# Designing a minibinder against Reinekea heat shock protein 15

Target, heat shock protein 15 from Reinekea: MSAKTEAKDDIRLDKWLWAARFFKTRVQAKAAVESNKVHYNKARAKPSRSVEMGAILRLQIGSEEKTIVVTQVHGHRRGAPEAHAMYLETDASVVKRQENAEQRKTMNLTSHAPDHRPNKKERRDLIRVKSNMNDS

Starting binder, 74 residues: SLEELFKGLSVDEAGRRMFALLREYADTAPESFFYEVMDLGRYFLRRAGDEEDVQRLRAGMRYADQILRRRRAQ

The two are predicted to dock like this:
Amino acid sequence: MSAKTEAKDDIRLDKWLWAARFFKTRVQAKAAVESNKVHYNKARAKPSRSVEMGAILRLQIGSEEKTIVVTQVHGHRRGAPEAHAMYLETDASVVKRQENAEQRKTMNLTSHAPDHRPNKKERRDLIRVKSNMNDS
Amino acid sequence: SLEELFKGLSVDEAGRRMFALLREYADTAPESFFYEVMDLGRYFLRRAGDEEDVQRLRAGMRYADQILRRRRAQ
Repeated sequence: MSAKTEAKDDIRLDKWLWAARFFKTRVQAKAAVESNKVHYNKARAKPSRSVEMGAILRLQIGSEEKTIVVTQVHGHRRGAPEAHAMYLETDASVVKRQENAEQRKTMNLTSHAPDHRPNKKERRDLIRVKSNMNDS
Repeated sequence: SLEELFKGLSVDEAGRRMFALLREYADTAPESFFYEVMDLGRYFLRRAGDEEDVQRLRAGMRYADQILRRRRAQ
């Protein structure tokens, strides 16, 4: 018998994140959990953590940060509409992302100033935007 | 009543019970059930002191409302 038998709400965190389309592959989802880019109920968790309906996840995805609450527990990766139905993003998370997006637009306008070294400045601007923004 | 099912629960237990009931009864319960769930969410929100509890309760209320809207659109 495997170490864990299948039950209705026994879906690994890495599989759930992949199924919900936060990561393109399960390997990427597992790596994100292992590198502390995903918190489960405000605590670190292992990729094998079983996901519970009502759990609160804080996700760092690229320059984005989202806080969501799990509303469906399954491991089936389907299209984007079905994936969006698996969770609800908190109001505070949505507001913060919108504020960060507006800050990025303002920073992008100022970063269009003349630049003698486009590659270096473009990279610096991108790094600054990512460090300051929750993107989605 | 649903209030009796939640009597004596901590805010954390109530939030988890809310999601368990929504999971089980989303497709079969009458519309009044979802309004009762949202009312219980408001009741426990007044008692919540932890941000996690608040987030879970509010999401449960939003999910109940989302189920109602989905069923009415069908």

The site is built mostly from target strands and loops: Asn41 and Lys42, Glu52 to Ile56, Thr67 to Gln72, and Leu88 to Asp91. The binder meets it with helices 2 and 4.

All structures here are predictions, and every effect on binding is computed from them rather than measured. Each variant carries binder mutations and is compared with the baseline, the best design so far.

## The contact face of helices 2 and 4

Problem: Binder Phe19, in helix 2, rests against target Met53, Gly54 and Val69. What does p.Phe19Leu do?

Solution: Predicted affinity falls sharply, and the starting design remains the baseline. Leucine only grazes the same residues, and binder Arg56 loses its hydrogen bond to target Asn41. The smaller side chain probably leaves this patch underfilled when no other mutation compensates.

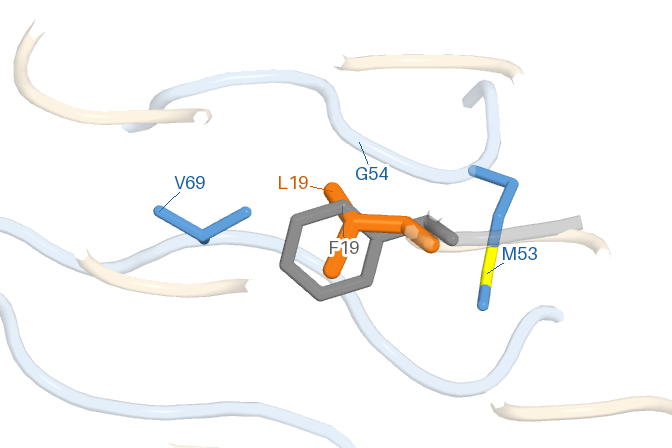
The p.Phe19Leu mutation, with the old side chain gray, the new one orange, and target Met53, Gly54 and Val69 blue. These views use one predicted model apiece and draw its polar contacts as dashes; the text goes by what most predictions agree on, which may be fewer bonds.

Problem: Binder Arg56, in helix 4, hydrogen-bonds to target Asn41 and the Gly54 backbone while lying against Ile56. How does p.Arg56His fare?

Solution: It underperforms badly in silico and is dropped. The binder cannot be placed reliably on the target. Histidine presumably lacks the reach and the multiple hydrogen-bond donors that let arginine span both partners.

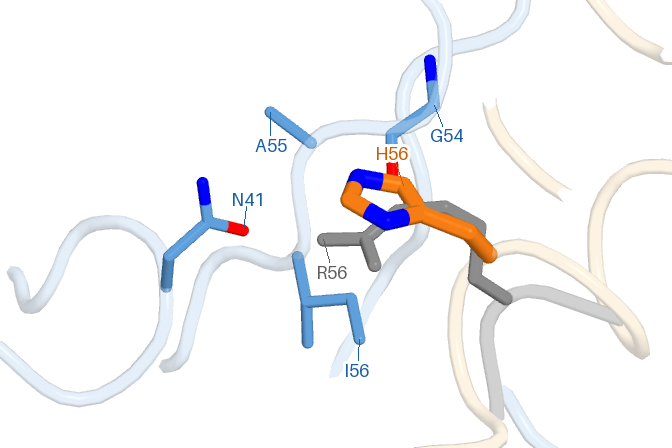
The p.Arg56His variant laid onto the baseline pose, beside target Asn41, Gly54 and Ile56.

Problem: In helix 4, binder Glu52 contacts target Asn41 and Ile56, binder Tyr63 contacts target Met53 and Thr71, and binder Gln66 brushes target Leu88. What follows from p.Glu52Asp, p.Tyr63Ser and p.Gln66Ser together?

Solution: The predicted effect is strongly negative, so none is kept. No dependable binding arrangement emerges. Shortening all three side chains may remove too much contact surface, but their individual effects cannot be separated.

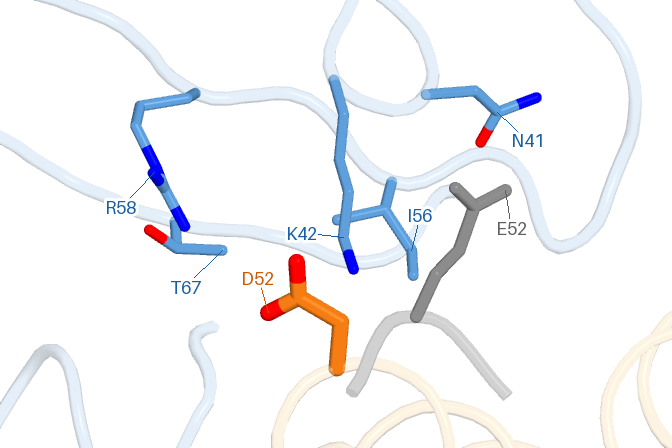
The p.Glu52Asp mutation near target Asn41, Lys42 and Ile56.

Problem: Binder Gln55, in helix 4, leans on target Thr90. What happens with p.Gln55Phe?

Solution: The variant underperforms by a wide margin in silico and is discarded. The ring reaches target Thr67, Ile68, Val69, Glu89 and Thr90, but the binder shifts and its Tyr63 leaves target Thr71. Accommodating the ring seems to cost more than the added contacts return.

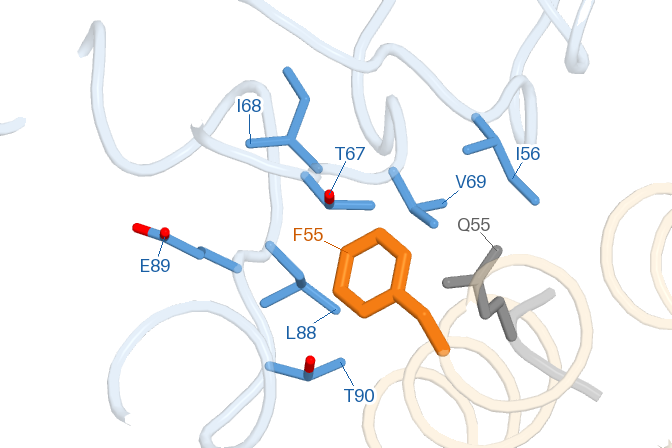
The p.Gln55Phe mutation among target Thr67, Ile68, Val69, Glu89 and Thr90.

## The polar side chains of helix 4 and their neighbours

Problem: Binder Arg62 touches target Leu88, hydrogen-bonds to the Glu89 backbone and forms a salt bridge with Asp91. What does p.Arg62Lys change?

Solution: Predicted affinity is about the same, and the baseline stays. Lysine retains the target Leu88 contact and the salt bridge but loses the backbone bond. A similarly long, positive side chain appears to do much the same job.

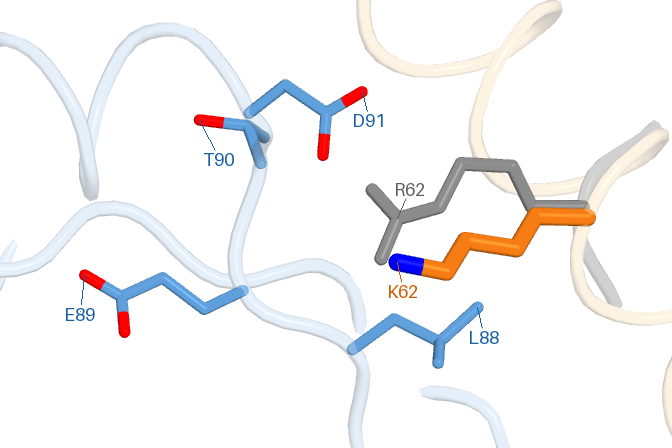
The p.Arg62Lys mutation beside target Leu88, Glu89 and Asp91.

Problem: Binder Arg16, in helix 2, skims target Asn41 and Glu52. Binder Arg56 bonds to target Asn41 and Gly54, and binder Arg62 to target Glu89 and Asp91. How do p.Arg16Ala, p.Arg56Ser and p.Arg62Ala fare together?

Solution: Predicted affinity falls steeply, and the set is dropped. The binder adopts a different pose, in which its Ala16 and Ser56 have no lasting contacts and its Ala62 just reaches target Met53. Losing both groups of polar bonds at once probably unseats helix 4.

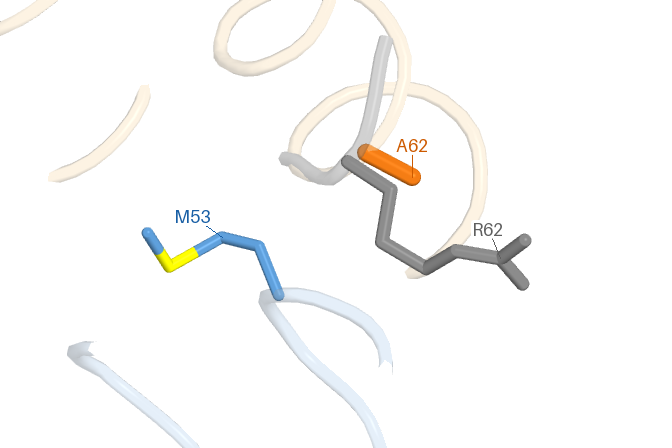
The p.Arg62Ala mutation near target Met53, with the old binder laid onto the new pose.

Problem: Binder Gln55 contacts target Thr90, while binder Arg56 and Arg62 hold the target's Asn41 and Asp91 regions. What comes of p.Gln55Arg, p.Arg56Gln and p.Arg62Leu?

Solution: The combination greatly underperforms in silico and is not kept. Its position on the target is uncertain. A new arginine at 55 apparently cannot make up for those removed, though no single mutation can be blamed.

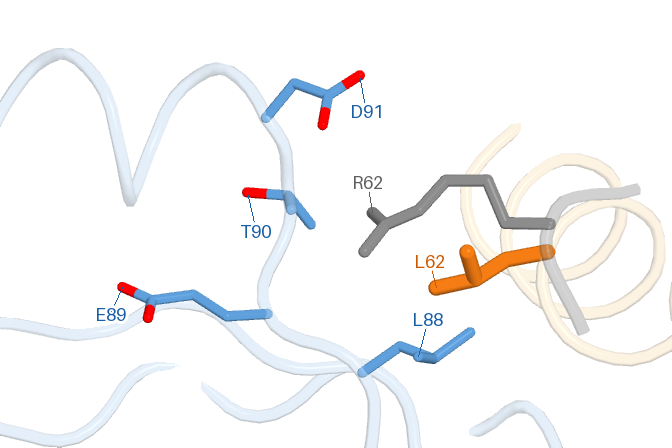
The p.Arg62Leu mutation laid onto the baseline pose, beside target Leu88 to Asp91.

Problem: With binder Gln55 still against target Thr90, what is the effect of p.Gln55Glu?

Solution: The predicted effect is roughly neutral, so glutamine stays. Glutamate makes the same contact. Taken with the phenylalanine variant, this suggests that the position accepts a negative charge more easily than added bulk.

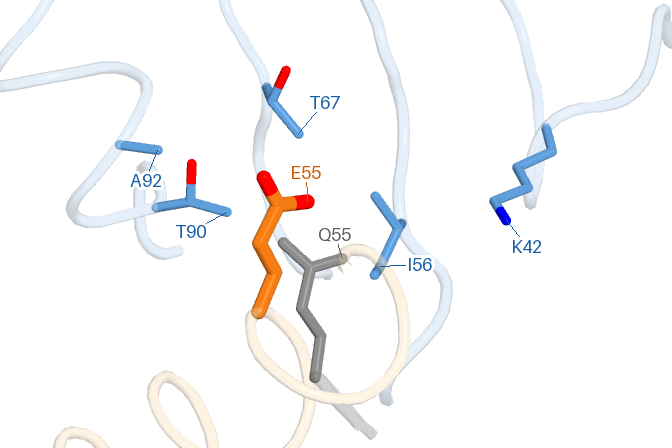
The p.Gln55Glu mutation with target Lys42, Thr67 and Thr90.

Problem: Binder Arg16 skims target Asn41 and Glu52, binder Arg62 engages target Leu88, Glu89 and Asp91, and binder Tyr63 covers target Met53 and Thr71. What do p.Arg16Lys, p.Arg62Met and p.Tyr63His do together?

Solution: Predicted affinity falls, and the baseline holds. In a shifted pose, binder Lys16 has no stable partner, Met62 keeps only target Leu88, and binder His63 touches target Thr71 and bonds to its backbone. That new bond may be too little to offset the lost contacts.

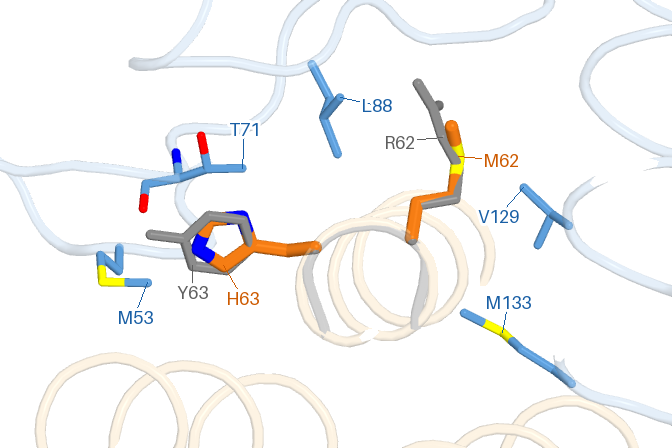
The p.Tyr63His and p.Arg62Met mutations with target Met53, Thr71 and Leu88.

## Helix 2 and the margins of the interface

Problem: Binder Arg16 lightly touches target Asn41 and Glu52, binder Phe19 covers target Met53, Gly54 and Val69, and binder Asp39, in helix 3, has no consistent contact. What results from p.Arg16Tyr, p.Phe19Val and p.Asp39Arg?

Solution: This variant outperforms the baseline in silico, and all three mutations carry forward. Binder Tyr16 hydrogen-bonds to target Asn41 and lies along Met53, Gly54 and Ala55. Binder Val19 meets target Met53, Gly54 and Thr71, while binder Arg39 finds no regular partner. The tyrosine may supply packing that makes a small residue at 19 acceptable, unlike leucine alone, but no mutation is tested separately.

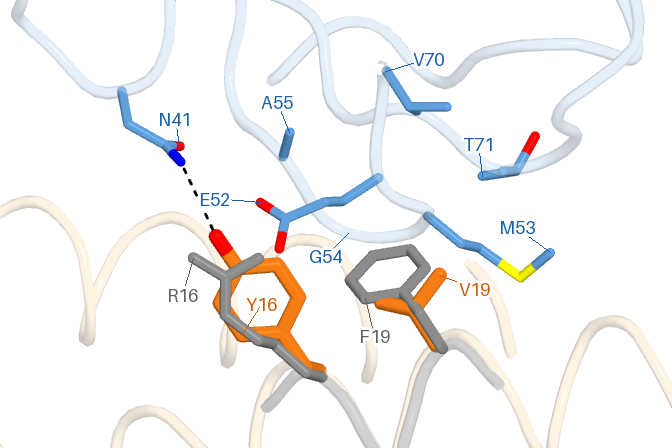
The p.Phe19Val and p.Arg16Tyr mutations with target Asn41, Met53, Gly54, Ala55 and Thr71.

Problem: Binder Gln66 has only glancing contact with target Leu88. How does p.Gln66Glu fare?

Solution: The predicted effect is large and negative, so glutamine is retained. Glutamate grazes the same residue, and the contacts do not explain the loss. Repulsion from target Glu89 or Asp91 is one possibility.

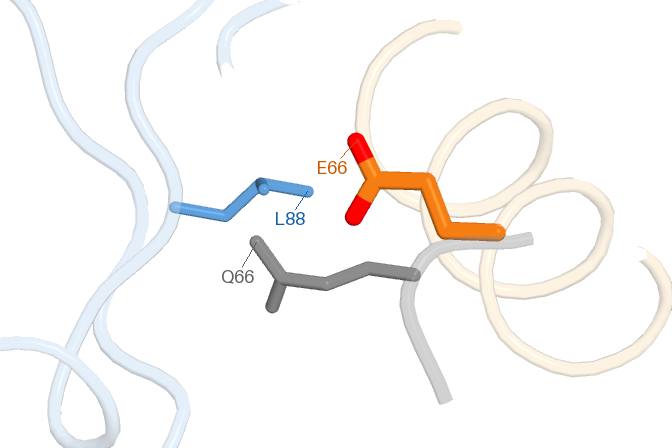
The p.Gln66Glu mutation beside target Leu88.

Problem: Binder Arg46, in helix 3, makes no sustained contact with the target. What does p.Arg46Glu do?

Solution: Predicted affinity hardly moves, and the baseline is unchanged. Glutamate also lacks a regular partner, so the charge reversal probably lies too far from the interface to matter.

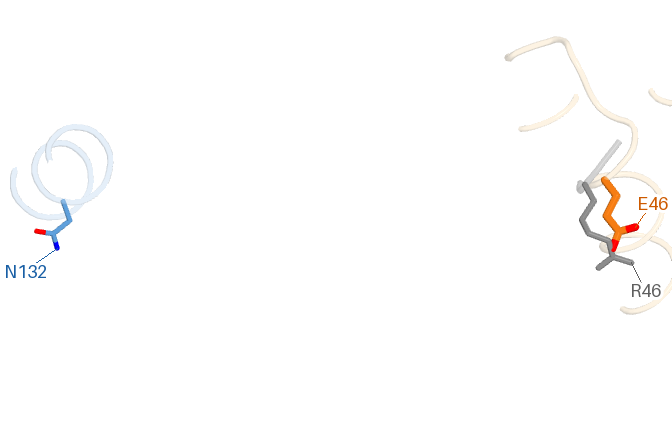
The p.Arg46Glu mutation shown with target Asn132.

## Around target Asp91 and Met53

Problem: Binder Arg62 now bonds to the target Glu89 backbone and rests on Asp91, forming a salt bridge. What happens with p.Arg62Gln?

Solution: Predicted affinity rises, and this variant becomes the baseline. Glutamine nestles against target Leu88, Thr90 and Asp91, hydrogen-bonding to the backbones of Glu89 and Asp91 and to the Asp91 side chain. Target Lys42 also swaps its salt bridge from binder Asp50 to Glu51. An amide both donates and accepts hydrogen bonds, which probably suits this stretch of backbone better than arginine or lysine does.

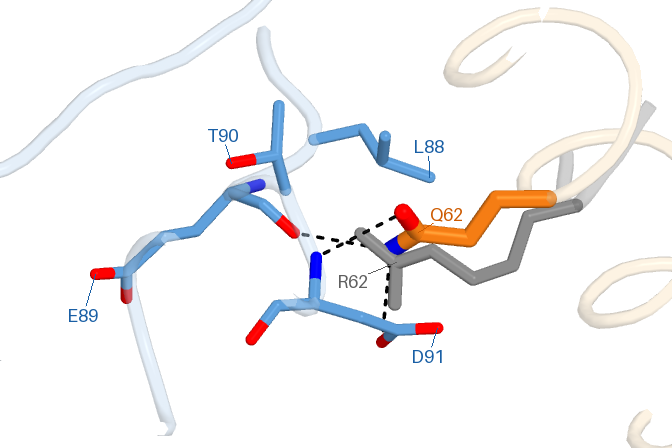
The p.Arg62Gln mutation with target Leu88, Glu89, Thr90 and Asp91.

Problem: Binder Ala20, in helix 2, just reaches target Met53. What is the effect of p.Ala20Val?

Solution: The variant roughly matches the baseline in silico and is not adopted. Valine still only brushes target Met53, and the target Lys42 salt bridge returns to binder Asp50. The extra bulk seems to add no useful packing.

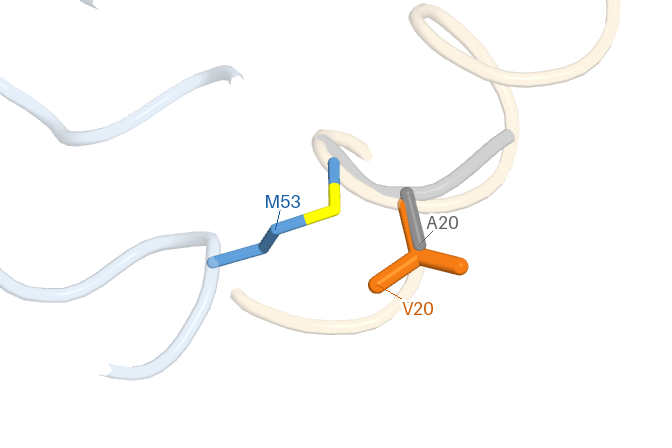
The p.Ala20Val mutation beside target Met53.

Problem: Binder Met18, in helix 2, has no persistent target contact, while binder Ala20 and Gln66 graze target Met53 and Leu88, respectively. How do p.Met18Ala, p.Ala20Val and p.Gln66Met fare?

Solution: The predicted effect is about neutral, and none carries forward. Binder Met66 settles against target Leu88, while binder Ala18 and Val20 contribute little contact. Binder Tyr16 gains a hydrogen bond to target Glu52, but binder Val19 loses target Met53. These gains and losses may cancel.

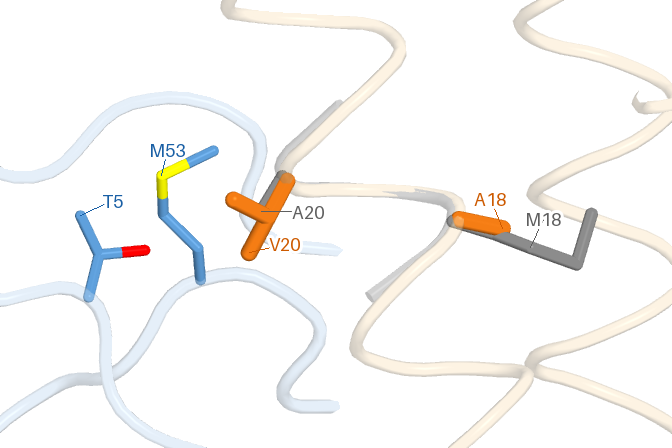
The p.Ala20Val and p.Met18Ala mutations with target Thr5 and Met53.

## Around target Asn41 and Thr71

Problem: Binder Arg23, in helix 2, contacts target Met53 and Gln72, binder Arg56 engages target Asn41, Gly54 and Ile56, and binder Gln66 skims target Leu88. What follows from p.Arg23His, p.Arg56Gln and p.Gln66Arg?

Solution: Predicted affinity falls a long way, and the set is discarded. Binder His23 loses target Gln72, binder Gln56 loses the bond to target Asn41, and binder Arg66 presses on target Leu88. The missing Asn41 bond is a plausible cause, given the other variants at 56, but it is not isolated here.

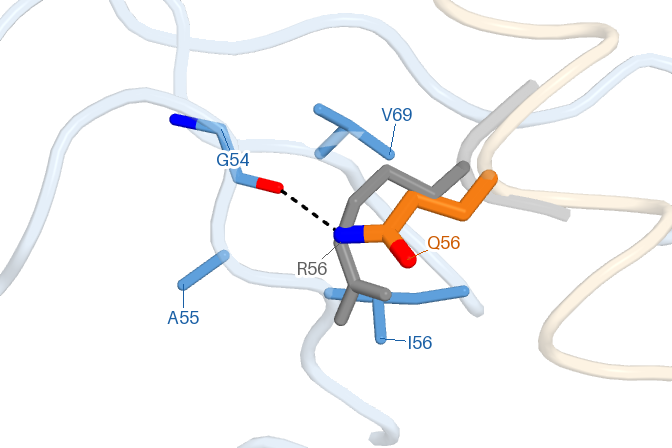
The p.Arg56Gln mutation near target Gly54, Ala55, Ile56 and Val69.

Problem: Binder Tyr63 sits against target Thr71. What does p.Tyr63Leu do?

Solution: It underperforms in silico, so tyrosine stays. Leucine makes only faint contact with target Thr71 and Leu88. The longer, flat ring probably spans this gap better.

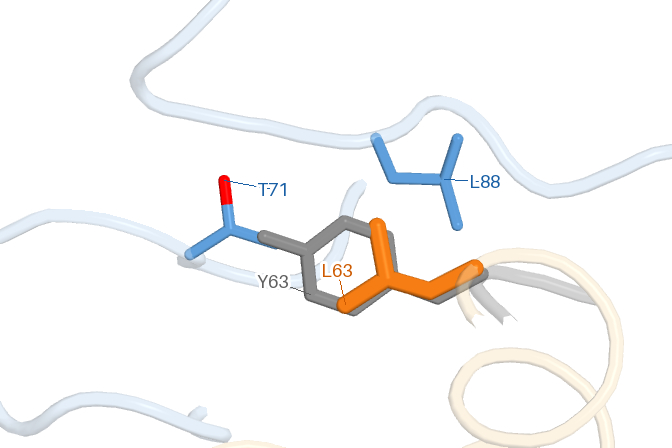
The p.Tyr63Leu mutation with target Thr71 and Leu88.

Problem: In helix 4, binder Glu51 forms a salt bridge with target Lys42, binder Arg56 bonds to target Asn41 and Gly54, and binder Tyr63 touches target Thr71. What comes of p.Glu51Arg, p.Arg56Asp and p.Tyr63Trp?

Solution: The predicted effect is severely negative, and the baseline stands. No trustworthy pose is found. Two charge reversals likely disrupt the polar contacts, and tryptophan's own effect remains unknown.

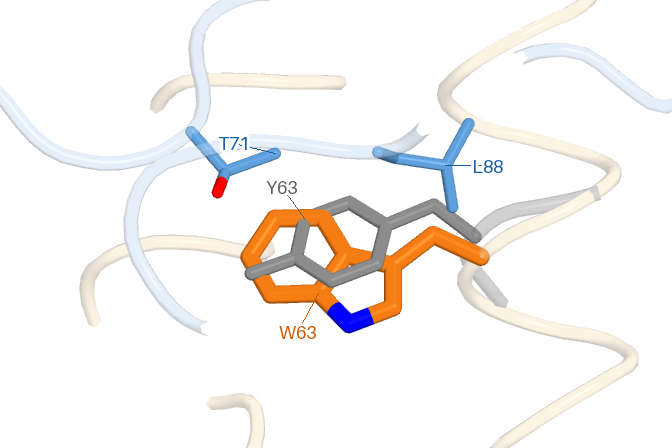
The p.Tyr63Trp mutation laid onto the baseline pose, near target Thr71 and Leu88.

## The whole interface

The best design carries p.Arg16Tyr, p.Phe19Val, p.Asp39Arg and p.Arg62Gln. It far outperforms the starting binder in silico, and its interface is predicted with confidence.

Final binder: SLEELFKGLSVDEAGYRMVALLREYADTAPESFFYEVMRLGRYFLRRAGDEEDVQRLRAGMQYADQILRRRRAQ

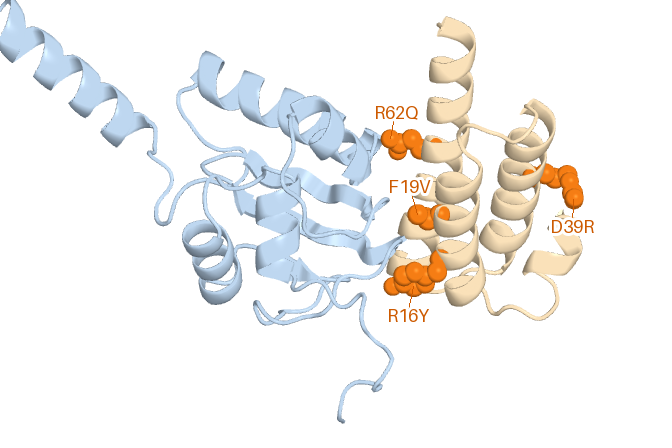
The final complex, with the target pale blue, the binder pale orange, and side chains that differ from the start as orange spheres.

On binder helix 4, the predictions favor arginine at 56, long enough to link target Asn41 with the Gly54 backbone. Every variant that replaces it has much lower predicted affinity, although only histidine is tested alone. At binder position 62 they favor glutamine, whose amide bonds to target Glu89 and Asp91 without needing a salt bridge. At 63 they prefer tyrosine to leucine against target Thr71. Binder Ala59 against target Val69, and binder Glu51 and Glu52 by target Lys42 and Asn41, complete this face but are not tested individually.

On helix 2, the predictions favor an aromatic ring over target Met53 and Gly54, supplied in the best design by binder Tyr16 alongside Val19, with Arg23 reaching target Met53 and Gln72. They tolerate valine at binder position 20 and glutamate at 46 or 55. They weigh against shrinking binder Phe19 on its own, placing a bulky ring at 55, introducing glutamate at 66, or stripping several helix 4 contacts at once.